The target was large ribosomal subunit protein uL24 from Caldicellulosiruptor saccharolyticus.

Target sequence: MPNKVHVKKGDTVVVISGKYKGKQGKVLTVLPKDKKVVVEGVNIVKKHVRPNPKMPQGGIITQEAPIWACKVMLVCPKCNKPTRIGHRFIQEGEEEKKVRTCKKCGEIID

Starting nanobody, numbered sequentially: QVQLVESGGGLVQPGGSLRLSCAASGFTFSDYLMGWYRQAPGKQRELVARFYSDVNIYYADSVKGRFTISGDNAKNTVYLQMNSLKPEDTAVYYCNAFNLDGDVDDDDNDYWGQGTQVTVSS

The predicted pose of the binder on its target:
């Protein structure tokens, strides 16, 4: 499989296990090599930032750190339910295109 | 055995408030992904707010700042406090419980209440 992670940037996901179970947010970044994702509002860590032009006094900021991709499930944009992802091939001219589908409602997600 | 019973709907003037209740029986609501959905006539059912235990709250942009979802573990009840109501909030409001630990191939991963009507009109 060319993509090792089941979700894409911009998907809405819910955390299904571990410390952040139940949290829901948008995927900000996918890290396929690490099998991890960064999810808005999930795994917030503190980072000390030295003084710079954007923050002349420096300080402590918060940001999302990666979590394992296997800990999240897609929230279907059509039915709004957490779902596993299926696939379908559709004809686009003379080429087949692989698209993601929602296993709960059957709609194409892509 | 699992039941969700909504109450608290009614007719209210614009700018008014209502509090919806969803009493759960046959399960402990804190183990489920709880949500309020609404469906206006001729529209698709949409997610309004989502709640899991005490650690996660989601709100649709259209209700953010006006609606608050909360829970009472002792009463096994989830609430939706709706303030500053607008005519576009008119809908049947449904309580939903989704089992995050359920088998994806199981047809009863989630449960729905019967709905309670909210009408915002002059």
């Amino acid at each position: 499989m060319p993509n090792k992670v089941h979700v894409k940037k911009g998907d809405t996901v819910v955390v299904i296990s571990g410390k952040y179970k139940g949290k829901q947010g948008k995927v900000l970044t996918v890290l396929p090599k690490d099998k991890k994702v960064v999810v808005e509002g999930v795994n917030i860590v503190k980072k000390h930032v030295r003084p710079n032009p954007k923050m002349p006094q420096g300080g402590i900021i918060t940001q999302e750190a990666p979590i394992w991709a296997c800990k999240v499930m897609l929230v279907c944009p059509k039915c709004n339910k957490p779902t596993r992802i299926g696939h379908r091939f559709i004809q686009e001219g003379e080429e087949e295109k692989k698209v993601r589908t929602c296993k709960k409602c059957g709609e194409i997600i892509d | 055995q699992v039941q969700l019973v909504e109450s608290g709907g009614g007719l209210v003037q614009p700018g008014g408030s209502l509090r919806l209740s969803c009493a759960a029986s046959g399960f402990t609501f804190s183990d489920y992904l709880m949500g309020w959905y609404r469906q206006a006539p001729g529209k698709q059912r949409e997610l309004v707010a989502r709640f899991y235990s005490d650690v996660n709250i989601y709100y649709a942009d259209s209700v953010k700042g006006r609606f608050t979802i909360s829970g009472d573990n002792a009463k096994n009840t989830v609430y939706l406090q709706m303030n500053s109501l607008k005519p576009e909030d008119t809908a049947v409001y449904y309580c939903n419980a989704f089992n995050l630990d359920g088998d994806v191939d199981d047809d009863d991963n989630d449960y729905w209440g019967q709905g309670t009507q909210v009408t915002v009109s002059s």

All structures and binding effects were predicted by computation, and none was measured.

## Mutant 1

The binder received histidine in place of Arg50, lysine in place of Tyr52 (both CDR2) and threonine in place of Asp110 (CDR3). On the target, Arg50 had hydrogen-bonded to Gln24 and the Asn80 backbone, Tyr52 had rested against Lys21 and Gly22, and Asp110 had formed a salt bridge with Lys81.

The replacements sharply lowered predicted affinity, and no reliable binding mode emerged. Removing an acid and adding a lysine probably suited this lysine-rich surface poorly.

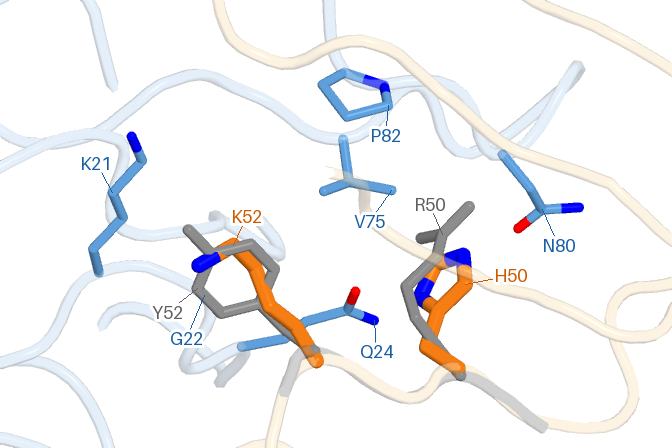
His50 and Lys52 overlaid on the earlier pose near target Lys21, Gln24 and Asn80, with old side chains gray, new ones orange and target residues blue. Dashes in these pictures mark polar contacts in a single prediction; some don't hold up in repeat predictions, and the text doesn't count them.

## Mutant 2

This mutant had phenylalanine in place of Tyr52, valine in place of Tyr58 (CDR2) and proline in place of Val104 (CDR3). The originals had touched target Lys21 and Gly22, Gln24, and Arg84, respectively.

Predicted affinity was neither appreciably gained nor lost, and the starting design remained the current lead. Each new residue kept the same partners, suggesting that neither tyrosine hydroxyl was essential.

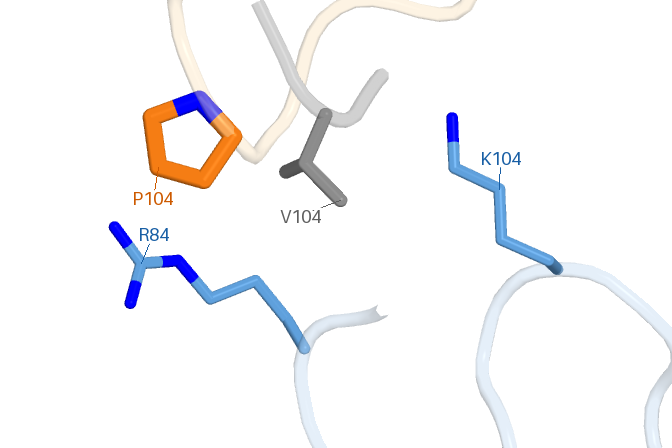
Proline in place of Val104, near target Arg84 and Lys104.

## Mutant 3

Aspartate was introduced in place of Leu33 (CDR1), lysine in place of Arg50 and asparagine in place of Tyr58. Leu33 had contacted target Pro82, while Arg50 and Tyr58 had both met target Gln24.

With these replacements, predicted affinity fell steeply, leaving no dependable pose. Lysine retains arginine's charge but lacks its branched hydrogen-bonding group, and aspartate is a poor partner for a proline ring. Either could have contributed.

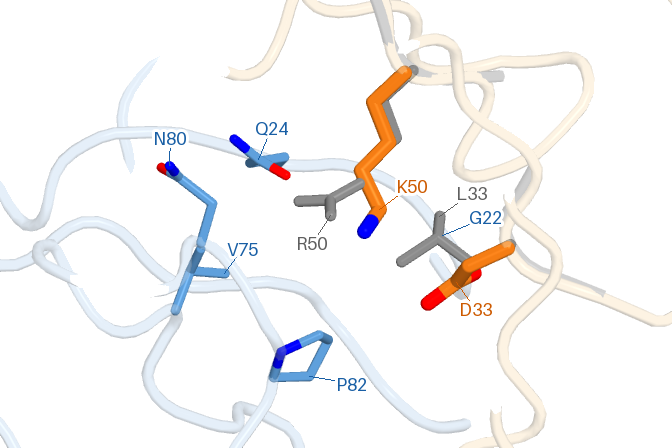
Lys50 and Asp33 overlaid on the earlier pose near target Gln24, Asn80 and Pro82.

## Mutant 4

The binder carried threonine in place of Arg50, phenylalanine in place of Tyr58 and aspartate in place of Asn109 (CDR3). The first two originals had contacted target Gln24, and Asn109 had grazed target Lys104.

Against the current lead, this mutant lost heavily on predicted affinity, and its placement was uncertain. Threonine was probably too short to link target Gln24 and Asn80 as arginine had.

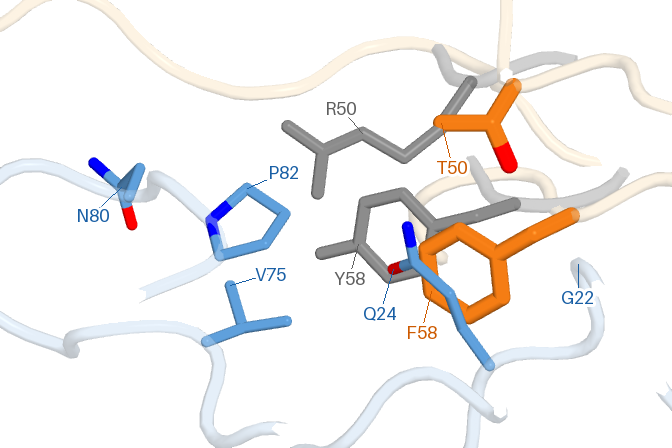
Thr50 and Phe58 near target Gln24, Asn80 and Pro82.

## Mutant 5

The replacements were threonine in place of Tyr58 and, in CDR3, leucine in place of Gly102, proline in place of Val104 and glutamate in place of Asp110. Gly102 had lacked a stable partner, and the others had contacted target Gln24, Arg84 and Lys81, respectively.

The set raised predicted affinity and became the current lead. Glu110 bridged both Lys81 and Lys104 of the target, plausibly through its longer reach. Pro104 nestled against target Met73, Thr83 and Arg84, with a backbone hydrogen bond to target Lys104. Thr58 stayed on Gln24 and Leu102 remained free, while Tyr52 gained a hydrogen bond to target Lys21 and Leu100 reached target Pro82. Proline had brought no gain in mutant 2, so any benefit probably depended on its companions.

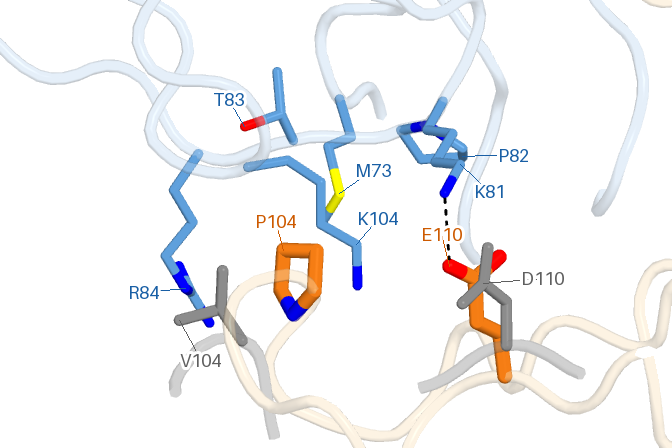
Pro104 and Glu110 near target Met73, Lys81, Arg84 and Lys104.

## Mutant 6

This mutant had serine in place of Asn56 (CDR2), glycine in place of Asp106 (CDR3) and aspartate in place of Glu110. On the target, Asn56 had hydrogen-bonded to the Lys21 backbone and touched Lys23, Asp106 had brushed Lys104, and Glu110 had bridged Lys81 and Lys104.

As a result, much predicted affinity was lost, along with any well-defined pose. Shortening the acid at 110 and loosening CDR3 with glycine were both plausible causes.

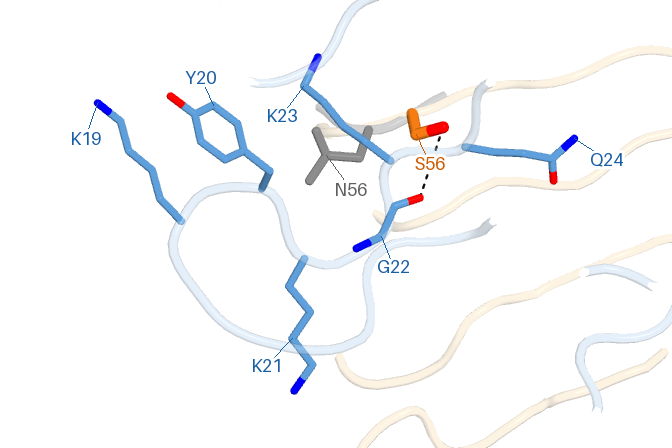
Serine in place of Asn56, near target Lys21, Gly22 and Lys23.

## Mutant 7

Valine was introduced in place of Arg50 and tyrosine in place of Leu100 (CDR3). Arg50 had retained its two hydrogen bonds, and Leu100 had lain against target Lys21 and Pro82.

With this pair, predicted affinity dropped sharply, and the complex could not be modelled reliably. Valine has no side-chain hydrogen-bond donor, and tyrosine may have been too bulky for the leucine's site.

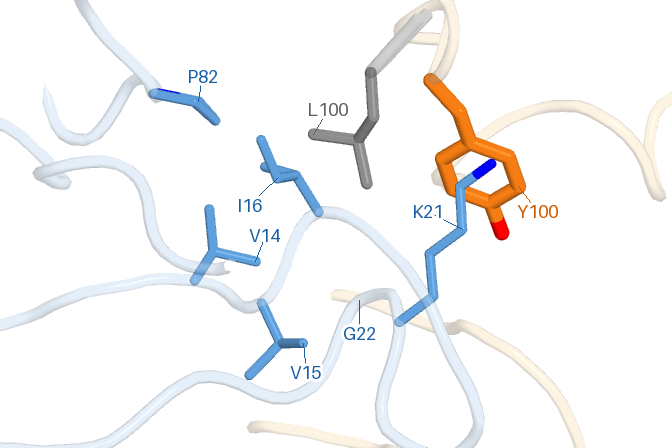
Tyr100 overlaid on the earlier pose near target Val14, Ile16, Lys21 and Pro82.

## Mutant 8

The binder received isoleucine in place of Thr58, which had touched target Gln24, and aspartate in place of Glu110, which had paired with target Lys81 and Lys104.

Against the current lead, the mutant lost on predicted affinity and had no trustworthy pose. Aspartate had reached only one lysine in the starting design, which suggested that length mattered, although isoleucine's effect was not separable.

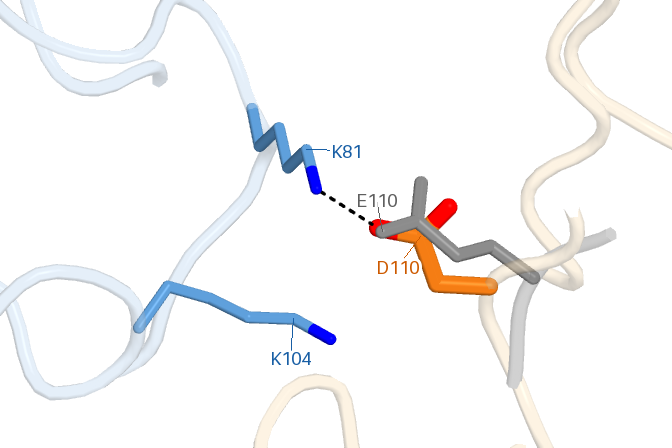
Aspartate in place of Glu110, near target Lys81 and Lys104.

## Mutant 9

The replacements were phenylalanine in place of Tyr52, glutamate in place of Asp54 (CDR2) and phenylalanine in place of Asn109. Tyr52 and Asn109 had hydrogen-bonded to target Lys21 and Lys104, respectively, and Asp54 had made no lasting contact.

Together they raised predicted affinity and were carried forward. Phe52 still covered target Lys21 and Gly22, Phe109 lay against target Pro82 and Lys104, and Glu54 remained free. Tyr37 and Phe98 gained packing on target Asn80 and Lys81, respectively, while Leu100 left Pro82. Ring contact with proline and lysine's hydrocarbon stem may have outweighed the lost hydrogen bonds.

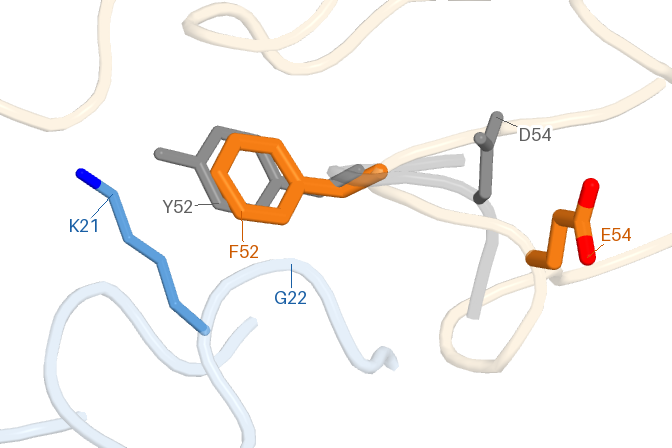
Phe52 and Glu54, with target Lys21 and Gly22.

## Mutant 10

This mutant had tyrosine in place of Phe52, alanine in place of Asn56 and isoleucine in place of Thr58. The originals had lined the target's Lys21 to Gln24 stretch, with Asn56 bonded to the Lys21 backbone.

Predicted affinity was lost by a wide margin, and no credible pose remained. The contacts did not reveal why, though Ile58 had also appeared in mutant 8.

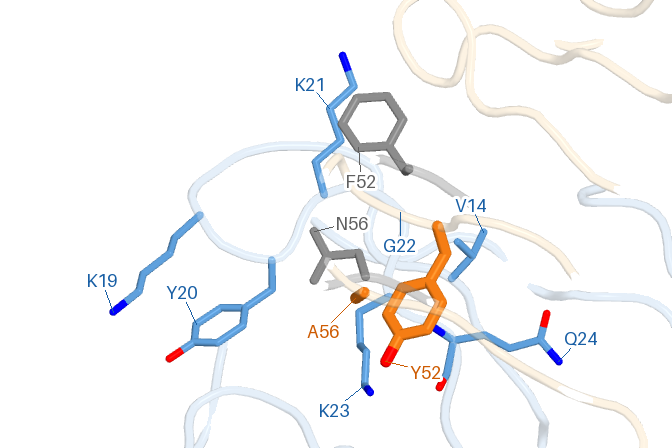
Tyr52 and Ala56 overlaid on the earlier pose near target Lys21, Gly22 and Lys23.

## Mutant 11

The binder carried methionine in place of Leu33, lysine in place of Arg50 and glutamine in place of Phe52. Leu33 and Phe52 had both touched target Gly22, beside Arg50's partner, target Gln24.

With these replacements, predicted affinity fell markedly, and the binding mode was unresolved. Lysine again displaced the two-way hydrogen bonding of arginine, and glutamine probably covered the exposed glycine less well than a flat ring.

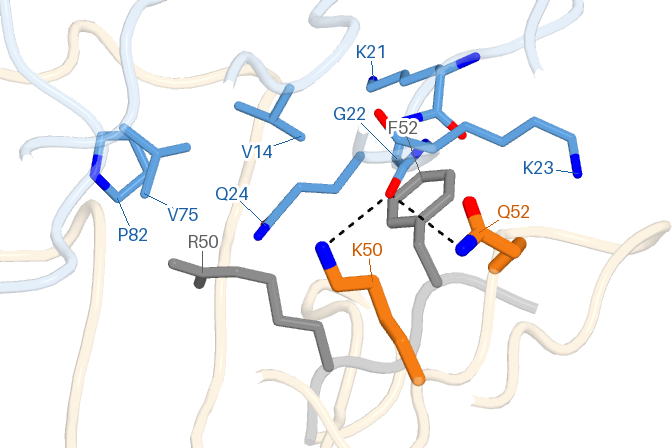
Lys50 and Gln52 near target Lys21, Gly22 and Gln24.

## Mutant 12

Tryptophan was introduced in place of Leu33, threonine in place of Phe52 and methionine in place of Phe109. On the target, Leu33 had contacted Gly22, Phe52 had covered Lys21 and Gly22, and Phe109 had met Pro82 and Lys104.

Against the current lead, the mutant lost heavily on predicted affinity and could not be placed with confidence. Two contacting rings were gone, and tryptophan may have crowded the site.

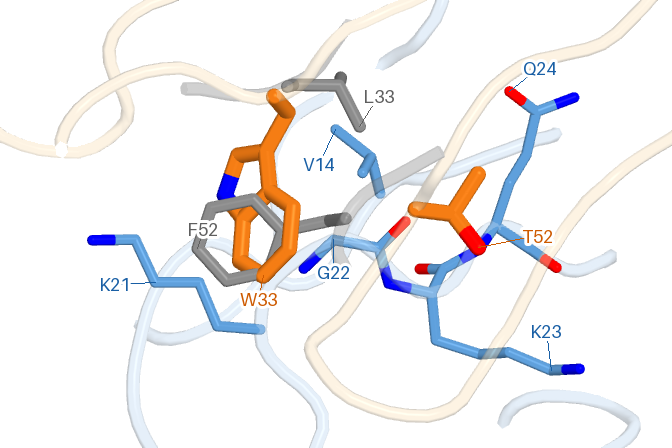
Thr52 and Trp33 overlaid on the earlier pose near target Lys21, Gly22 and Gln24.

## Mutant 13

The replacements were isoleucine in place of Phe29 (CDR1) and serine in place of Asp106. Neither original had consistently touched the target.

The pair raised predicted affinity and became the current lead. Neither new residue made steady contact, although Leu100 regained target Pro82 and Tyr37 lost its packing against target Asn80. The contacts did not explain the gain, which may have reflected altered loop shape.

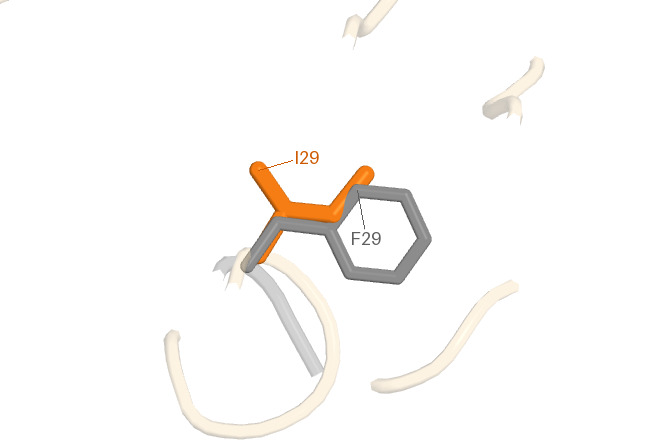
Isoleucine in place of Phe29, with no target residue close enough to be drawn.

## Mutant 14

This mutant had arginine in place of Phe52 and serine in place of Pro104. Phe52 had covered target Lys21 and Gly22, and Pro104 had fitted against target Met73, Thr83 and Arg84.

As a result, much predicted affinity was lost, and the pose became indeterminate. Arginine likely brought positive charge close to target Lys21, while serine offered less rigidity and nonpolar surface than proline.

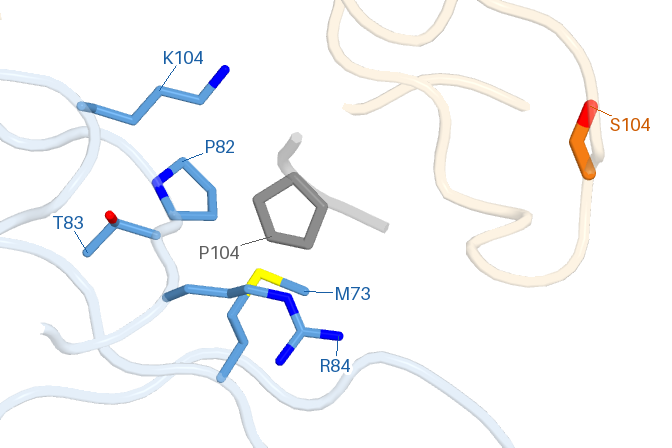
Ser104 overlaid on the earlier pose near target Met73, Thr83 and Arg84.

## Mutant 15

The binder received isoleucine in place of Leu102, which had skimmed target Met73, and tyrosine in place of Phe109, which had contacted target Met73, Pro82 and Lys104.

With these replacements, predicted affinity fell. Tyr109 hydrogen-bonded to the target's Pro82 backbone and kept Lys104, but neither new residue held Met73. Pro104 lost target Thr83, while Thr58 regained target Gln24. The added hydrogen bond apparently did not repay the lost nonpolar contact.

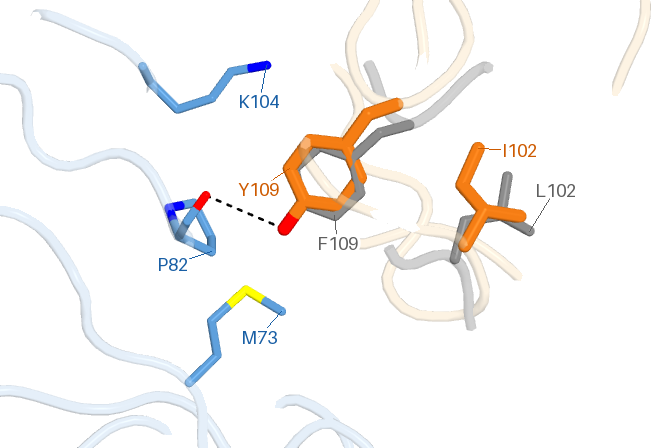
Tyr109 and Ile102, with target Met73, Pro82 and Lys104.

## Mutant 16

The binder carried aspartate in place of Val55 (CDR2), alanine in place of Asn56 and glutamate in place of Asp108 (CDR3). Only Asn56 had made steady contact, with target Gly22 and Lys23.

Against the current lead, this mutant won on predicted affinity and succeeded it. Asp55 formed a backbone hydrogen bond with target Lys23, Ala56 kept both of asparagine's partners, and Glu108 remained free. The new bond and extra negative charge near target lysines may have helped. Ala56 was evidently tolerated here, despite its presence in mutant 10.

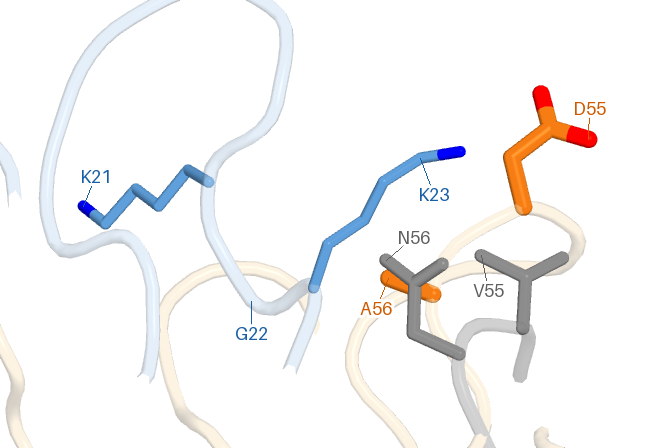
Ala56 and Asp55 near target Lys21, Gly22 and Lys23.

## Mutant 17

Three starting residues returned: tyrosine in place of Phe52, asparagine in place of Ala56 and valine in place of Pro104. The outgoing CDR2 pair had covered target Lys21 to Lys23, and Pro104 had contacted target Met73, Thr83, Arg84 and Lys104.

The reversions greatly lowered predicted affinity. Most contacts persisted, and Asn56 even added a hydrogen bond to the target's Lys21 backbone, but Val104 missed Met73. Loss of proline's rigidity may have contributed, since the contacts hardly explained so large a decline.

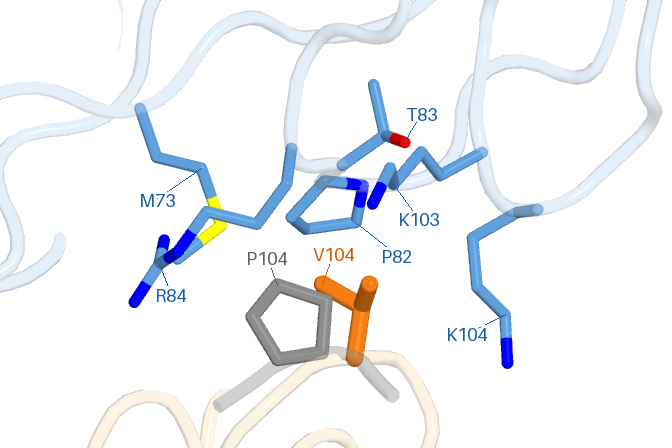
Valine in place of Pro104, near target Met73, Thr83, Arg84 and Lys104.

## Mutant 18

This mutant had histidine in place of Phe98 (CDR3) and asparagine in place of Leu102. Phe98 had rested on target Lys81 and Pro82, and Leu102 had lightly touched target Met73.

As a result, predicted affinity was substantially lost. His98 kept only Pro82, Asn102 had no stable partner, and Glu110 lost its salt bridge to target Lys104. New contacts of Phe109 with target Met73 and Trp112 with target Lys81 did not compensate. The more polar side chains probably weakened CDR3's nonpolar packing.

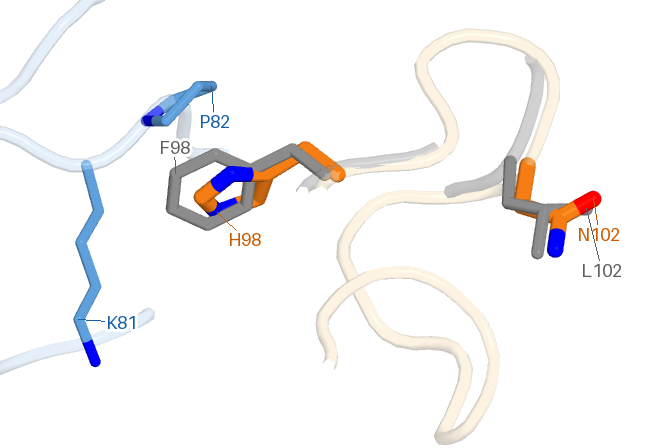
His98 and Asn102, with target Lys81 and Pro82.

## Final design and target preferences

The best design was mutant 16, which accumulated the replacements of mutants 5, 9 and 13. Its predicted affinity far exceeded that of the start, and its interface was modelled with confidence.

Final sequence: QVQLVESGGGLVQPGGSLRLSCAASGFTISDYLMGWYRQAPGKQRELVARFFSEDAITYADSVKGRFTISGDNAKNTVYLQMNSLKPEDTAVYYCNAFNLDLDPDSDEFEYWGQGTQVTVSS

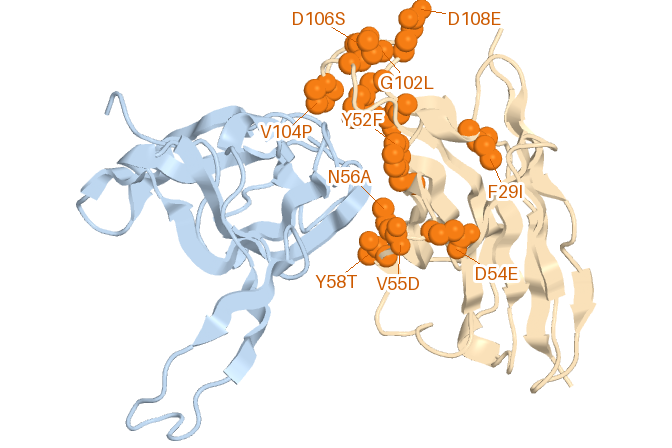
The final complex, with the target pale blue, the binder pale orange and side chains differing from the start as orange spheres.

The predictions favored acids facing the target's basic residues: binder Asp101 at Lys21, Asp103 at Arg84, and the longer Glu110 at both Lys81 and Lys104. They also favored nonpolar CDR3 side chains, with Phe98, Leu100 and Phe109 around target Pro82, Leu100 extending to target Val14 and Ile16, and rigid Pro104 against target Met73, Thr83 and Arg84.

In CDR2, the preferred binder had Arg50 hydrogen-bonded to target Gln24 and the Asn80 backbone, Phe52 over target Lys21 and Gly22, and Asp55 and a small Ala56 beside target Lys23. Framework Tyr37 and Leu47 also held target Asn80.

The predictions disfavored replacing Arg50, even with lysine, as well as nonaromatic residues at 52, shortening Glu110, removing Pro104 and more polar rings at 98 or 109. Because every mutant combined several replacements, these preferences were inferred from patterns, with no single replacement tested alone.